Mutating an antibody Fv against a Pseudomonas HIT domain protein

The target was a HIT domain-containing protein from Pseudomonas, possibly a single domain of it. The site was a largely hydrophobic surface where strands met a helix, bordered by polar residues. All structures and binding outcomes here were computed by a model, and none was measured in an experiment.

Target sequence: MFALDSRLQQDTLPVGDFPLCRLVLMNDAQYPWFILVPRRDEISELFQLDTDDQQQLWQETTALAEMLKDTFGADKMNVATLGNMVSQLHMHVIVRRCGFHADSDTHSTHIRTV

Starting Fv: VH: EVQLVESGGGLVQPGGSLRLSCAASGYTNILYAINWVRQAPGKGLEWVGDILMLFGITNYNQNFKDRFTISRDKSKNTAYLQMNSLRAEDTAVYYCARSGIGGKHFNVFDYWGQGTLVTVSS VL: DIQMTQSPSSLSASVGDRVTITCRASESVYDYGRIFLNWFQQKPGKAPKLLIYSASSLQSGVPSRFSGSGSGTDFTLTISSLQPEDFATYYCHQNRGTPQAFGQGTKVEIK

Folding the sequences together gives this model.
Amino acid sequence: MFALDSRLQQDTLPVGDFPLCRLVLMNDAQYPWFILVPRRDEISELFQLDTDDQQQLWQETTALAEMLKDTFGADKMNVATLGNMVSQLHMHVIVRRCGFHADSDTHSTHIRTV
Amino acid sequence: EVQLVESGGGLVQPGGSLRLSCAASGYTNILYAINWVRQAPGKGLEWVGDILMLFGITNYNQNFKDRFTISRDKSKNTAYLQMNSLRAEDTAVYYCARSGIGGKHFNVFDYWGQGTLVTVSS
Amino acid sequence: DIQMTQSPSSLSASVGDRVTITCRASESVYDYGRIFLNWFQQKPGKAPKLLIYSASSLQSGVPSRFSGSGSGTDFTLTISSLQPEDFATYYCHQNRGTPQAFGQGTKVEIK
Repeated sequence: MFALDSRLQQDTLPVGDFPLCRLVLMNDAQYPWFILVPRRDEISELFQLDTDDQQQLWQETTALAEMLKDTFGADKMNVATLGNMVSQLHMHVIVRRCGFHADSDTHSTHIRTV
Repeated sequence: EVQLVESGGGLVQPGGSLRLSCAASGYTNILYAINWVRQAPGKGLEWVGDILMLFGITNYNQNFKDRFTISRDKSKNTAYLQMNSLRAEDTAVYYCARSGIGGKHFNVFDYWGQGTLVTVSS
Repeated sequence: DIQMTQSPSSLSASVGDRVTITCRASESVYDYGRIFLNWFQQKPGKAPKLLIYSASSLQSGVPSRFSGSGSGTDFTLTISSLQPEDFATYYCHQNRGTPQAFGQGTKVEIK
């Protein structure tokens, strides 16, 4: 049975489900920061997904990135999977605005209602 | 300010079809869902389903999934409820309600339309 | 599916009375560090109006005589001193699970 890692649950809000992935939104991020989590048990690495699931993950990731770039007017979409603290496979899809501010490489936007 | 306006209700025969619209306006976070909630005469509230306006992701009360379809036109900020194979028990006021995807009011219906009456009668 | 049960189905009360309405969920409505339990007021011919979200947080513009409490599966809406404008039907609601669900409603009437 698929369950979202408890650290992801603590740090995110549930958004919805694509055919393969659960979509969650990082709490209180200074820029739009989404995470896709394939709904498969005991998957920590991309290569553990079968071929159809790997293709589906990329389809959902790239569709999400395009929608977010258009919606938020991003200069850059950052896409990555990182397992430093959470071993469950999850794909970060992050809206970034490069080169606008010296204090970071991001142009922060609030993604919360009001 | 956020406003929601339902339209498309009316009288329809059993077995018929009807499409309701929910037009949303006002500036807020673009991450929101439109929910359909119905209320039969003298009865309580029943959640029908929702759609995330940006992503097109839908969720349904399984009681309606075979007959009702939720869609949207993102450019018009409008959600639709397509109702097919209507029955007398579908007679109700149909509300649309907005829920935000972020913030302190996460997924809570803070704005409602006025409702549109659907009557299914021979 | 998460079933929501309200009690009582109706009650009669006088202006100034303390009113308590209870709501029970068939399973926990806690998830993502949040309580997915909300309260709505509905007057005849009108759309519902949000009163309380996340079990106990008062919505902006709602009088402080309304309060919510509870955890796990058992929740309470309290009106500390009933006013004439509070005669309405009250619904609890869970937005943790799909389908979302409302209780059957509690009608509060003037005695």

Numbering runs sequentially along each chain, and binder residues are marked heavy-chain or light-chain. At the start, heavy-chain F55 lay among target V15, L23 and F34 on the strands and L64, M67 and L68 on the helix. Heavy-chain I30 and L54 met target F72 and T71, while heavy-chain F106 and light-chain Y32 and R34 gathered around target L13.

Step 1 made heavy-chain N29Y/I101T, which was predicted to come out far behind the starting design. Heavy-chain N29 had made no steady contact, while I101 had rested on target V15. The variant had no reliable pose. A smaller, polar threonine may have suited that valine poorly, but the new tyrosine could also have been responsible.

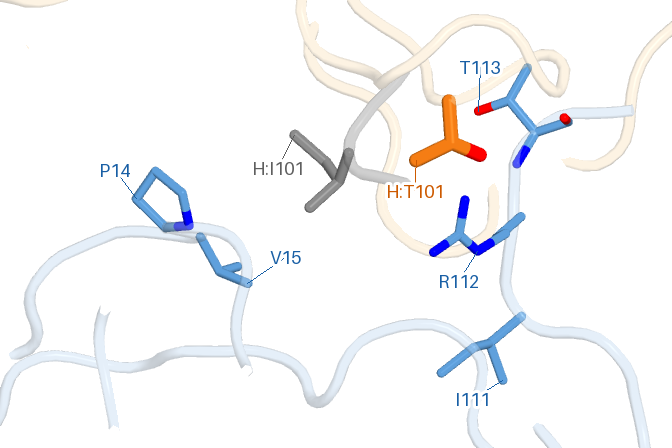
Heavy-chain I101T is overlaid on the earlier pose near target P14 and V15, with the old side chain gray, the new one orange and the target blue. In every panel, a dashed line is a polar contact in that particular model; the discussion ignores those that don't recur across predictions.

Under step 2, heavy-chain G102I with light-chain Y32D, the predicted interface became far weaker. Heavy-chain G102 had only grazed the target, whereas light-chain Y32 had covered target L4, Q9, L13, P14 and V24. The model could not place the variant with confidence. Aspartate on that mostly nonpolar patch was one plausible cause, and added bulk in the heavy-chain loop another.

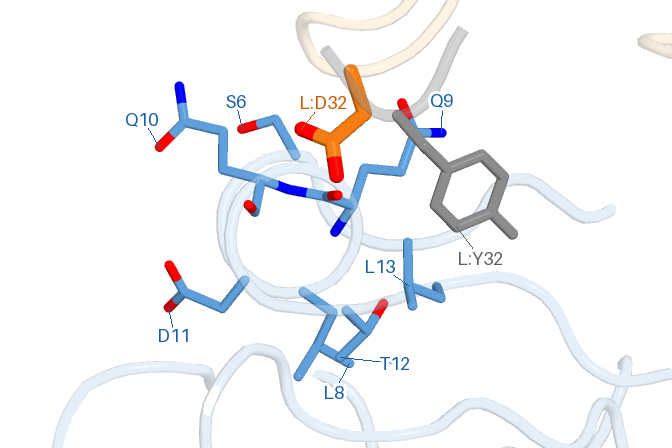
Light-chain Y32D is overlaid on the earlier pose near target Q9, T12 and L13.

Step 3 paired heavy-chain I30P with light-chain F36W, a probable improvement. The proline kept the contact with target F72 and added T71. The larger tryptophan reached target P14, where phenylalanine had made no steady contact, and light-chain R34 gained a hydrogen bond to target N27. Either mutation may have helped, and both were carried forward as the running best.

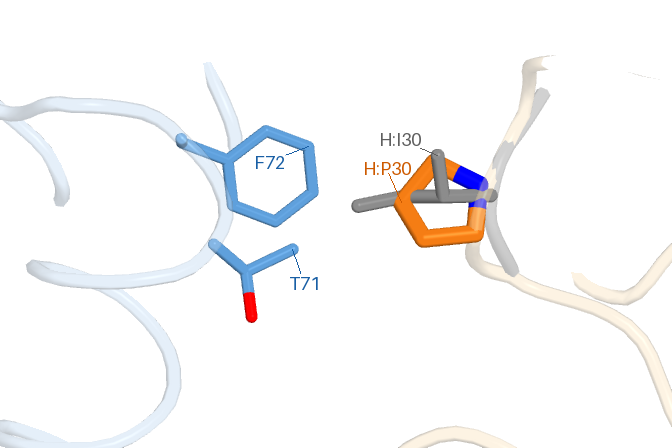
Heavy-chain I30P is shown beside target T71 and F72.

With step 4, heavy-chain F55Y and light-chain D31A, predicted binding went down sharply. Heavy-chain F55 had occupied the hydrophobic pocket between strands and helix, while light-chain D31 had only brushed target Q9. No dependable pose emerged. Burying a hydroxyl among nonpolar side chains is costly, which made the tyrosine the likelier culprit, though it was not tried alone.

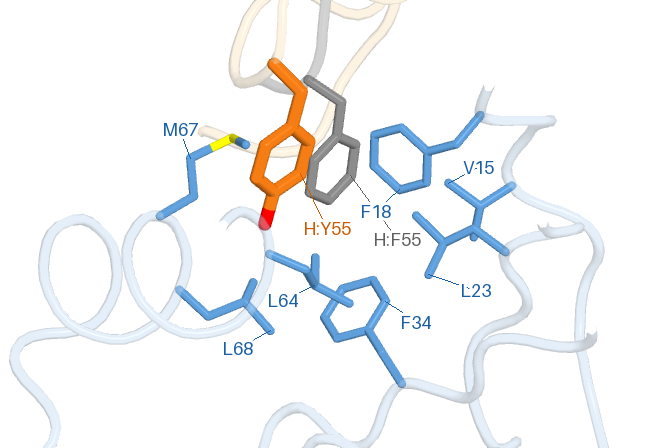
Heavy-chain F55Y is overlaid on the earlier pose among target V15, L23, F34, L64, M67 and L68.

Next to the running best, the step 5 variant, heavy-chain L31T/G102N/F106W with light-chain Y32R, was predicted to bind far worse. Heavy-chain L31 had touched target F34 and F72, G102 had skimmed L13 and L25, and F106 had leaned on L13. Light-chain Y32 had covered its patch around target P14. With several nonpolar contacts altered and no trustworthy pose, the blame could not be assigned.

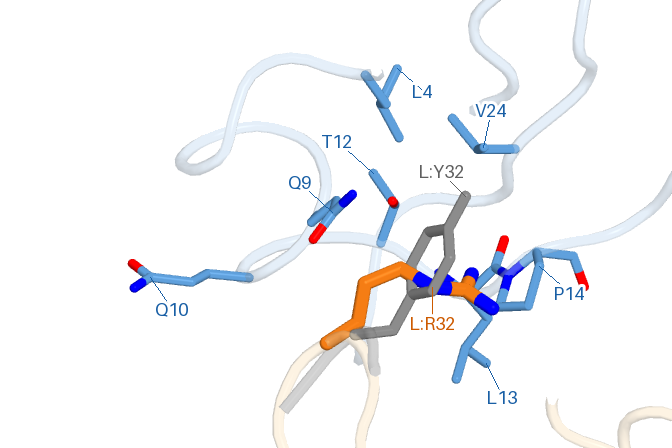
Light-chain Y32R is overlaid on the earlier pose near target L4, Q9, L13 and P14.

Step 6 applied heavy-chain F55E/I57V/G103E and light-chain R34V, yielding a far looser predicted binder. Heavy-chain F55 had filled the pocket, I57 had lain along target G16, D17 and F18, and G103 had grazed L13. Light-chain R34 had hydrogen-bonded to target N27 and the T12 backbone. The pose became uncertain. A charge in the oily pocket was a likely problem, as was removing the arginine.

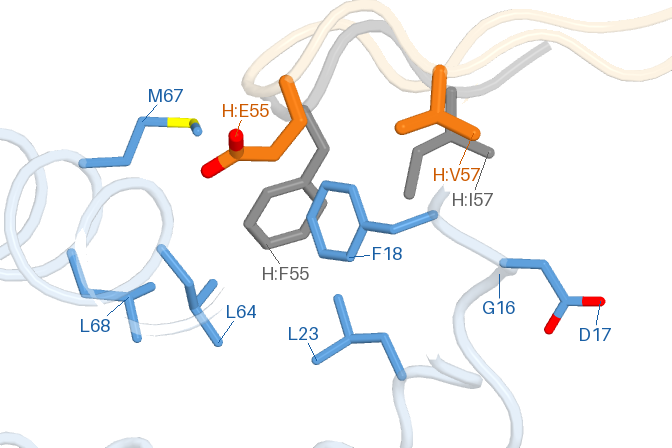
Heavy-chain F55E/I57V is overlaid on the earlier pose near target D17, F18, L23, L64 and M67.

Step 7 made heavy-chain M53F/F106H, which was expected to come out ahead of the running best. Heavy-chain position 53 made no steady contact either way. The histidine kept the contact with target L13, added P14 and hydrogen-bonded to its backbone, while heavy-chain I57 lost touch with target G16. A ring that could both pack and bond plausibly suited this strand, although an indirect effect of M53F remained possible. Both mutations were kept.

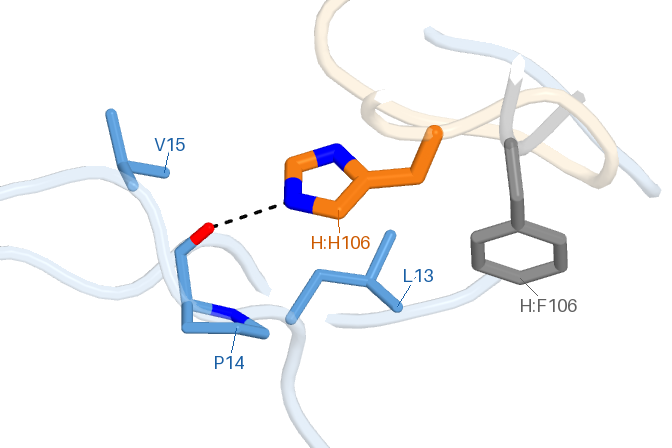
Heavy-chain F106H is shown beside target L13, P14 and V15.

Under step 8, heavy-chain K104G with light-chain Y32D, the modelled interface became much weaker. Heavy-chain position 104 had no steady contact before or after. The aspartate retained target L4 and formed a salt bridge with R22, but gave up Q9, L13 and P14. The pose shifted, and light-chain R34 left target L13. The salt bridge apparently could not replace the aromatic packing, although the glycine may also have mattered.

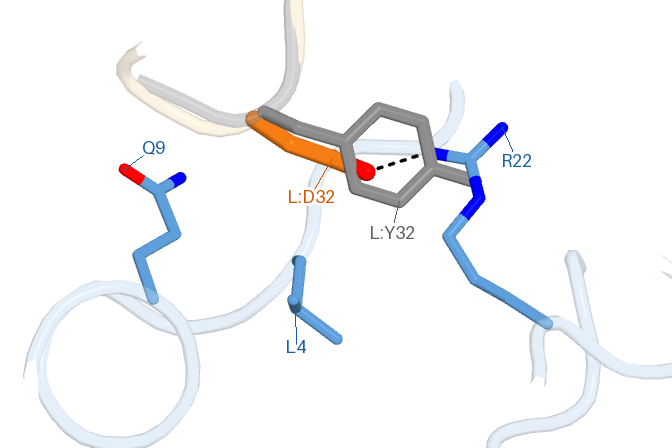
Light-chain Y32D is shown near target L4, Q9 and R22, with the old binder overlaid on the new pose.

Step 9 combined heavy-chain N29A/K104R with light-chain R34N/W36Y, a probable impairment and a large one. Neither heavy-chain position had a steady contact before or after. The shorter light-chain N34 lost the hydrogen bond to target N27 and hardly reached L13, while Y36 only skimmed L13 and P14. As the pose shifted, light-chain Y32 traded target L4, L13 and P14 for Q10. The smaller side chains may have loosened this whole cluster.

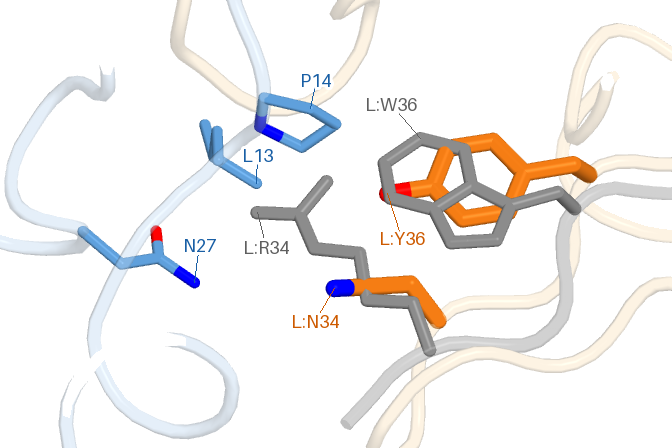
Light-chain R34N/W36Y is shown near target L13, P14 and N27.

With step 10, heavy-chain L52F and light-chain R34L, predicted binding went down. The phenylalanine sat on target V15 as leucine had, and heavy-chain I57 regained target G16. Light-chain L34, however, could not hydrogen-bond to target N27 and scarcely met L13. Losing the arginine's reach and polar tip was the more visible explanation, though crowding by the phenylalanine was not excluded.

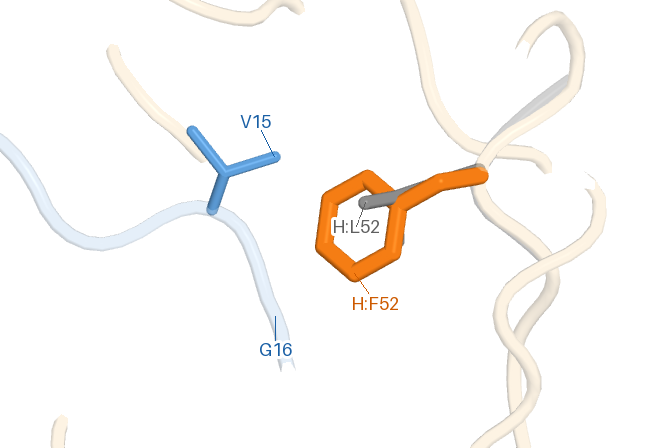
Heavy-chain L52F is shown beside target V15 and G16.

Next to the running best, the step 11 variant, heavy-chain T28K/L54I, was predicted to bind about equally well. Heavy-chain position 28 still had no steady contact, and isoleucine met target T71 just as leucine had. This spot seemed to accept either aliphatic shape. Neither mutation was kept.

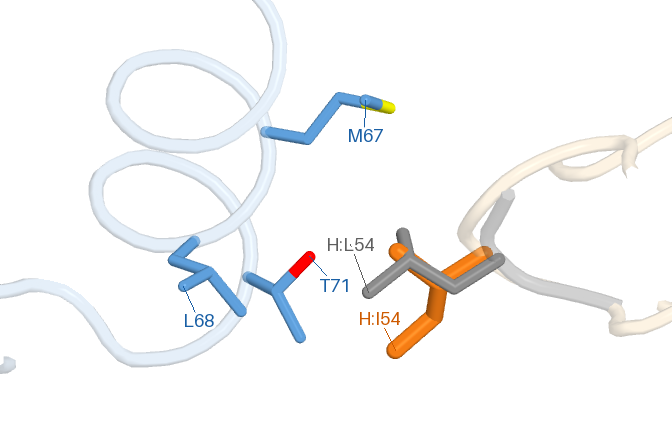
Heavy-chain L54I is shown near target M67, L68 and T71.

Step 12 applied heavy-chain P30L/K104E, yielding a binder predicted to be roughly equivalent. The leucine lost target F72 and only brushed T71, but heavy-chain L54 picked up target M67, perhaps in compensation. Heavy-chain position 104 still lacked a steady contact, which may explain why reversing its charge was tolerated. The running best stood.

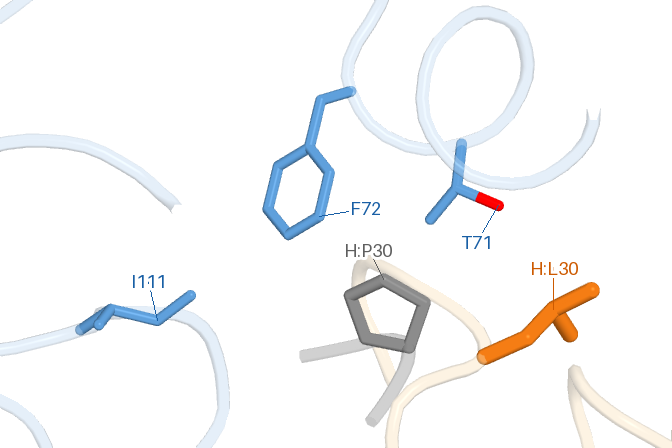
Heavy-chain P30L is shown near target T71 and F72.

Step 13 made heavy-chain I101V with light-chain Y32W, which was expected to come out about level with the running best. Valine preserved the contact with target V15. Tryptophan covered the tyrosine's patch plus target T12 and V24, but light-chain W36 lost target P14. The gain and loss may have cancelled, and the pair was not adopted.

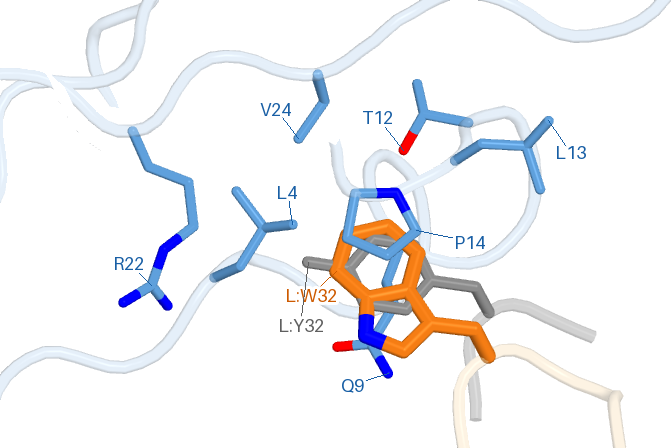
Light-chain Y32W is shown among target L4, Q9, T12, L13, P14 and V24.

Under step 14, heavy-chain I57K/K104Q with light-chain D31K/W36Y, the predicted interface became far weaker. The Fv took a different pose. Heavy-chain position 57 moved from target D17 and F18 to T71, while 104 remained without steady contact. Light-chain K31 formed a salt bridge with target D70, far from the old partner Q9, and Y36 exchanged target P14 for a hydrogen bond to E66. These polar contacts belonged to the rearranged complex and apparently did not make up for the original packing.

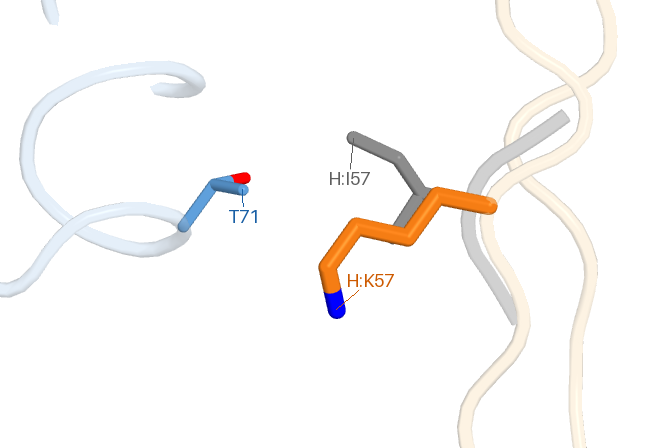
Heavy-chain I57K is shown beside target T71, with the old binder overlaid on the new pose.

Step 15 combined heavy-chain L52V/T58I/S99A with light-chain D31E, a probable improvement. The valine drew back to a faint contact with target V15, and heavy-chain I57 regained target G16. Heavy-chain positions 58 and 99 had no steady contact either way, and light-chain E31 grazed target Q9 as aspartate had. The contacts did not clearly explain the gain. All four mutations entered the running best.

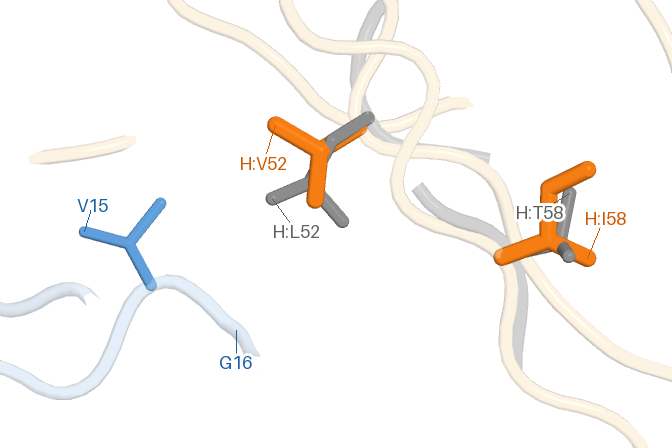
Heavy-chain L52V/T58I is shown near target V15 and G16.

With step 16, heavy-chain H106N and light-chain W36M, predicted binding went down. Asparagine kept target L13 but lost both the packing and the backbone hydrogen bond at P14. Methionine also let go of target P14, although light-chain R34 gained a hydrogen bond to the target T12 backbone. Removing both rings from the proline probably outweighed that bond, and the pair was dropped.

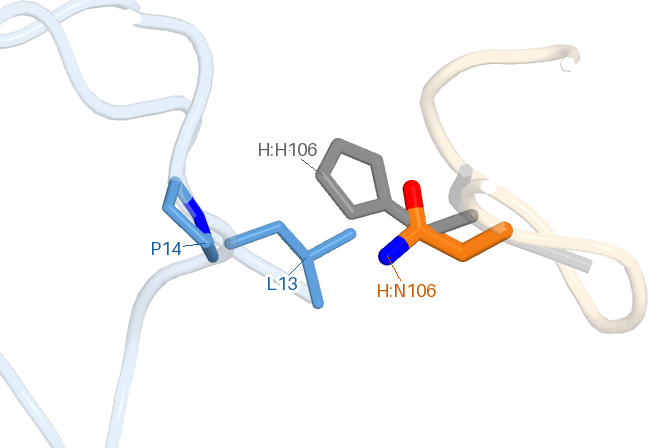
Heavy-chain H106N is shown beside target L13 and P14.

The best design overall came from step 15 and carried heavy-chain I30P/L52V/M53F/T58I/S99A/F106H and light-chain D31E/F36W. It was predicted to bind far better than the start, with a confidently modelled interface.

Final Fv: VH: EVQLVESGGGLVQPGGSLRLSCAASGYTNPLYAINWVRQAPGKGLEWVGDIVFLFGIINYNQNFKDRFTISRDKSKNTAYLQMNSLRAEDTAVYYCARAGIGGKHHNVFDYWGQGTLVTVSS VL: DIQMTQSPSSLSASVGDRVTITCRASESVYEYGRIWLNWFQQKPGKAPKLLIYSASSLQSGVPSRFSGSGSGTDFTLTISSLQPEDFATYYCHQNRGTPQAFGQGTKVEIK

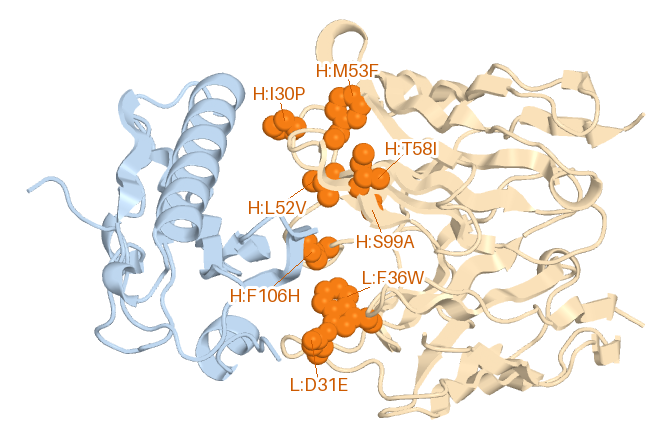
The whole final complex is shown with the target pale blue, the binder pale orange and side chains differing from the start as orange spheres.

For this target, the predictions favored phenylalanine at heavy-chain 55, in the pocket between strands and helix. Around it they favored nonpolar side chains: heavy-chain P30 and L31 at target F72, leucine or isoleucine at heavy-chain 54 against target T71, heavy-chain I57 along target G16 to F18, and isoleucine or valine at heavy-chain 101 on target V15. Around target L13 and P14 they favored rings, with tyrosine or tryptophan at light-chain 32, tryptophan at light-chain 36 and a backbone-bonding histidine at heavy-chain 106. Light-chain R34 added a long side chain that reached target N27.

Since mutations always came in groups, the cautions are inferences. The predictions argued against a hydroxyl or charge at heavy-chain 55, a charge at light-chain 32, shortening light-chain R34 and taking rings away from target P14. Variants that gained salt bridges while losing the established packing were predicted to bind far worse.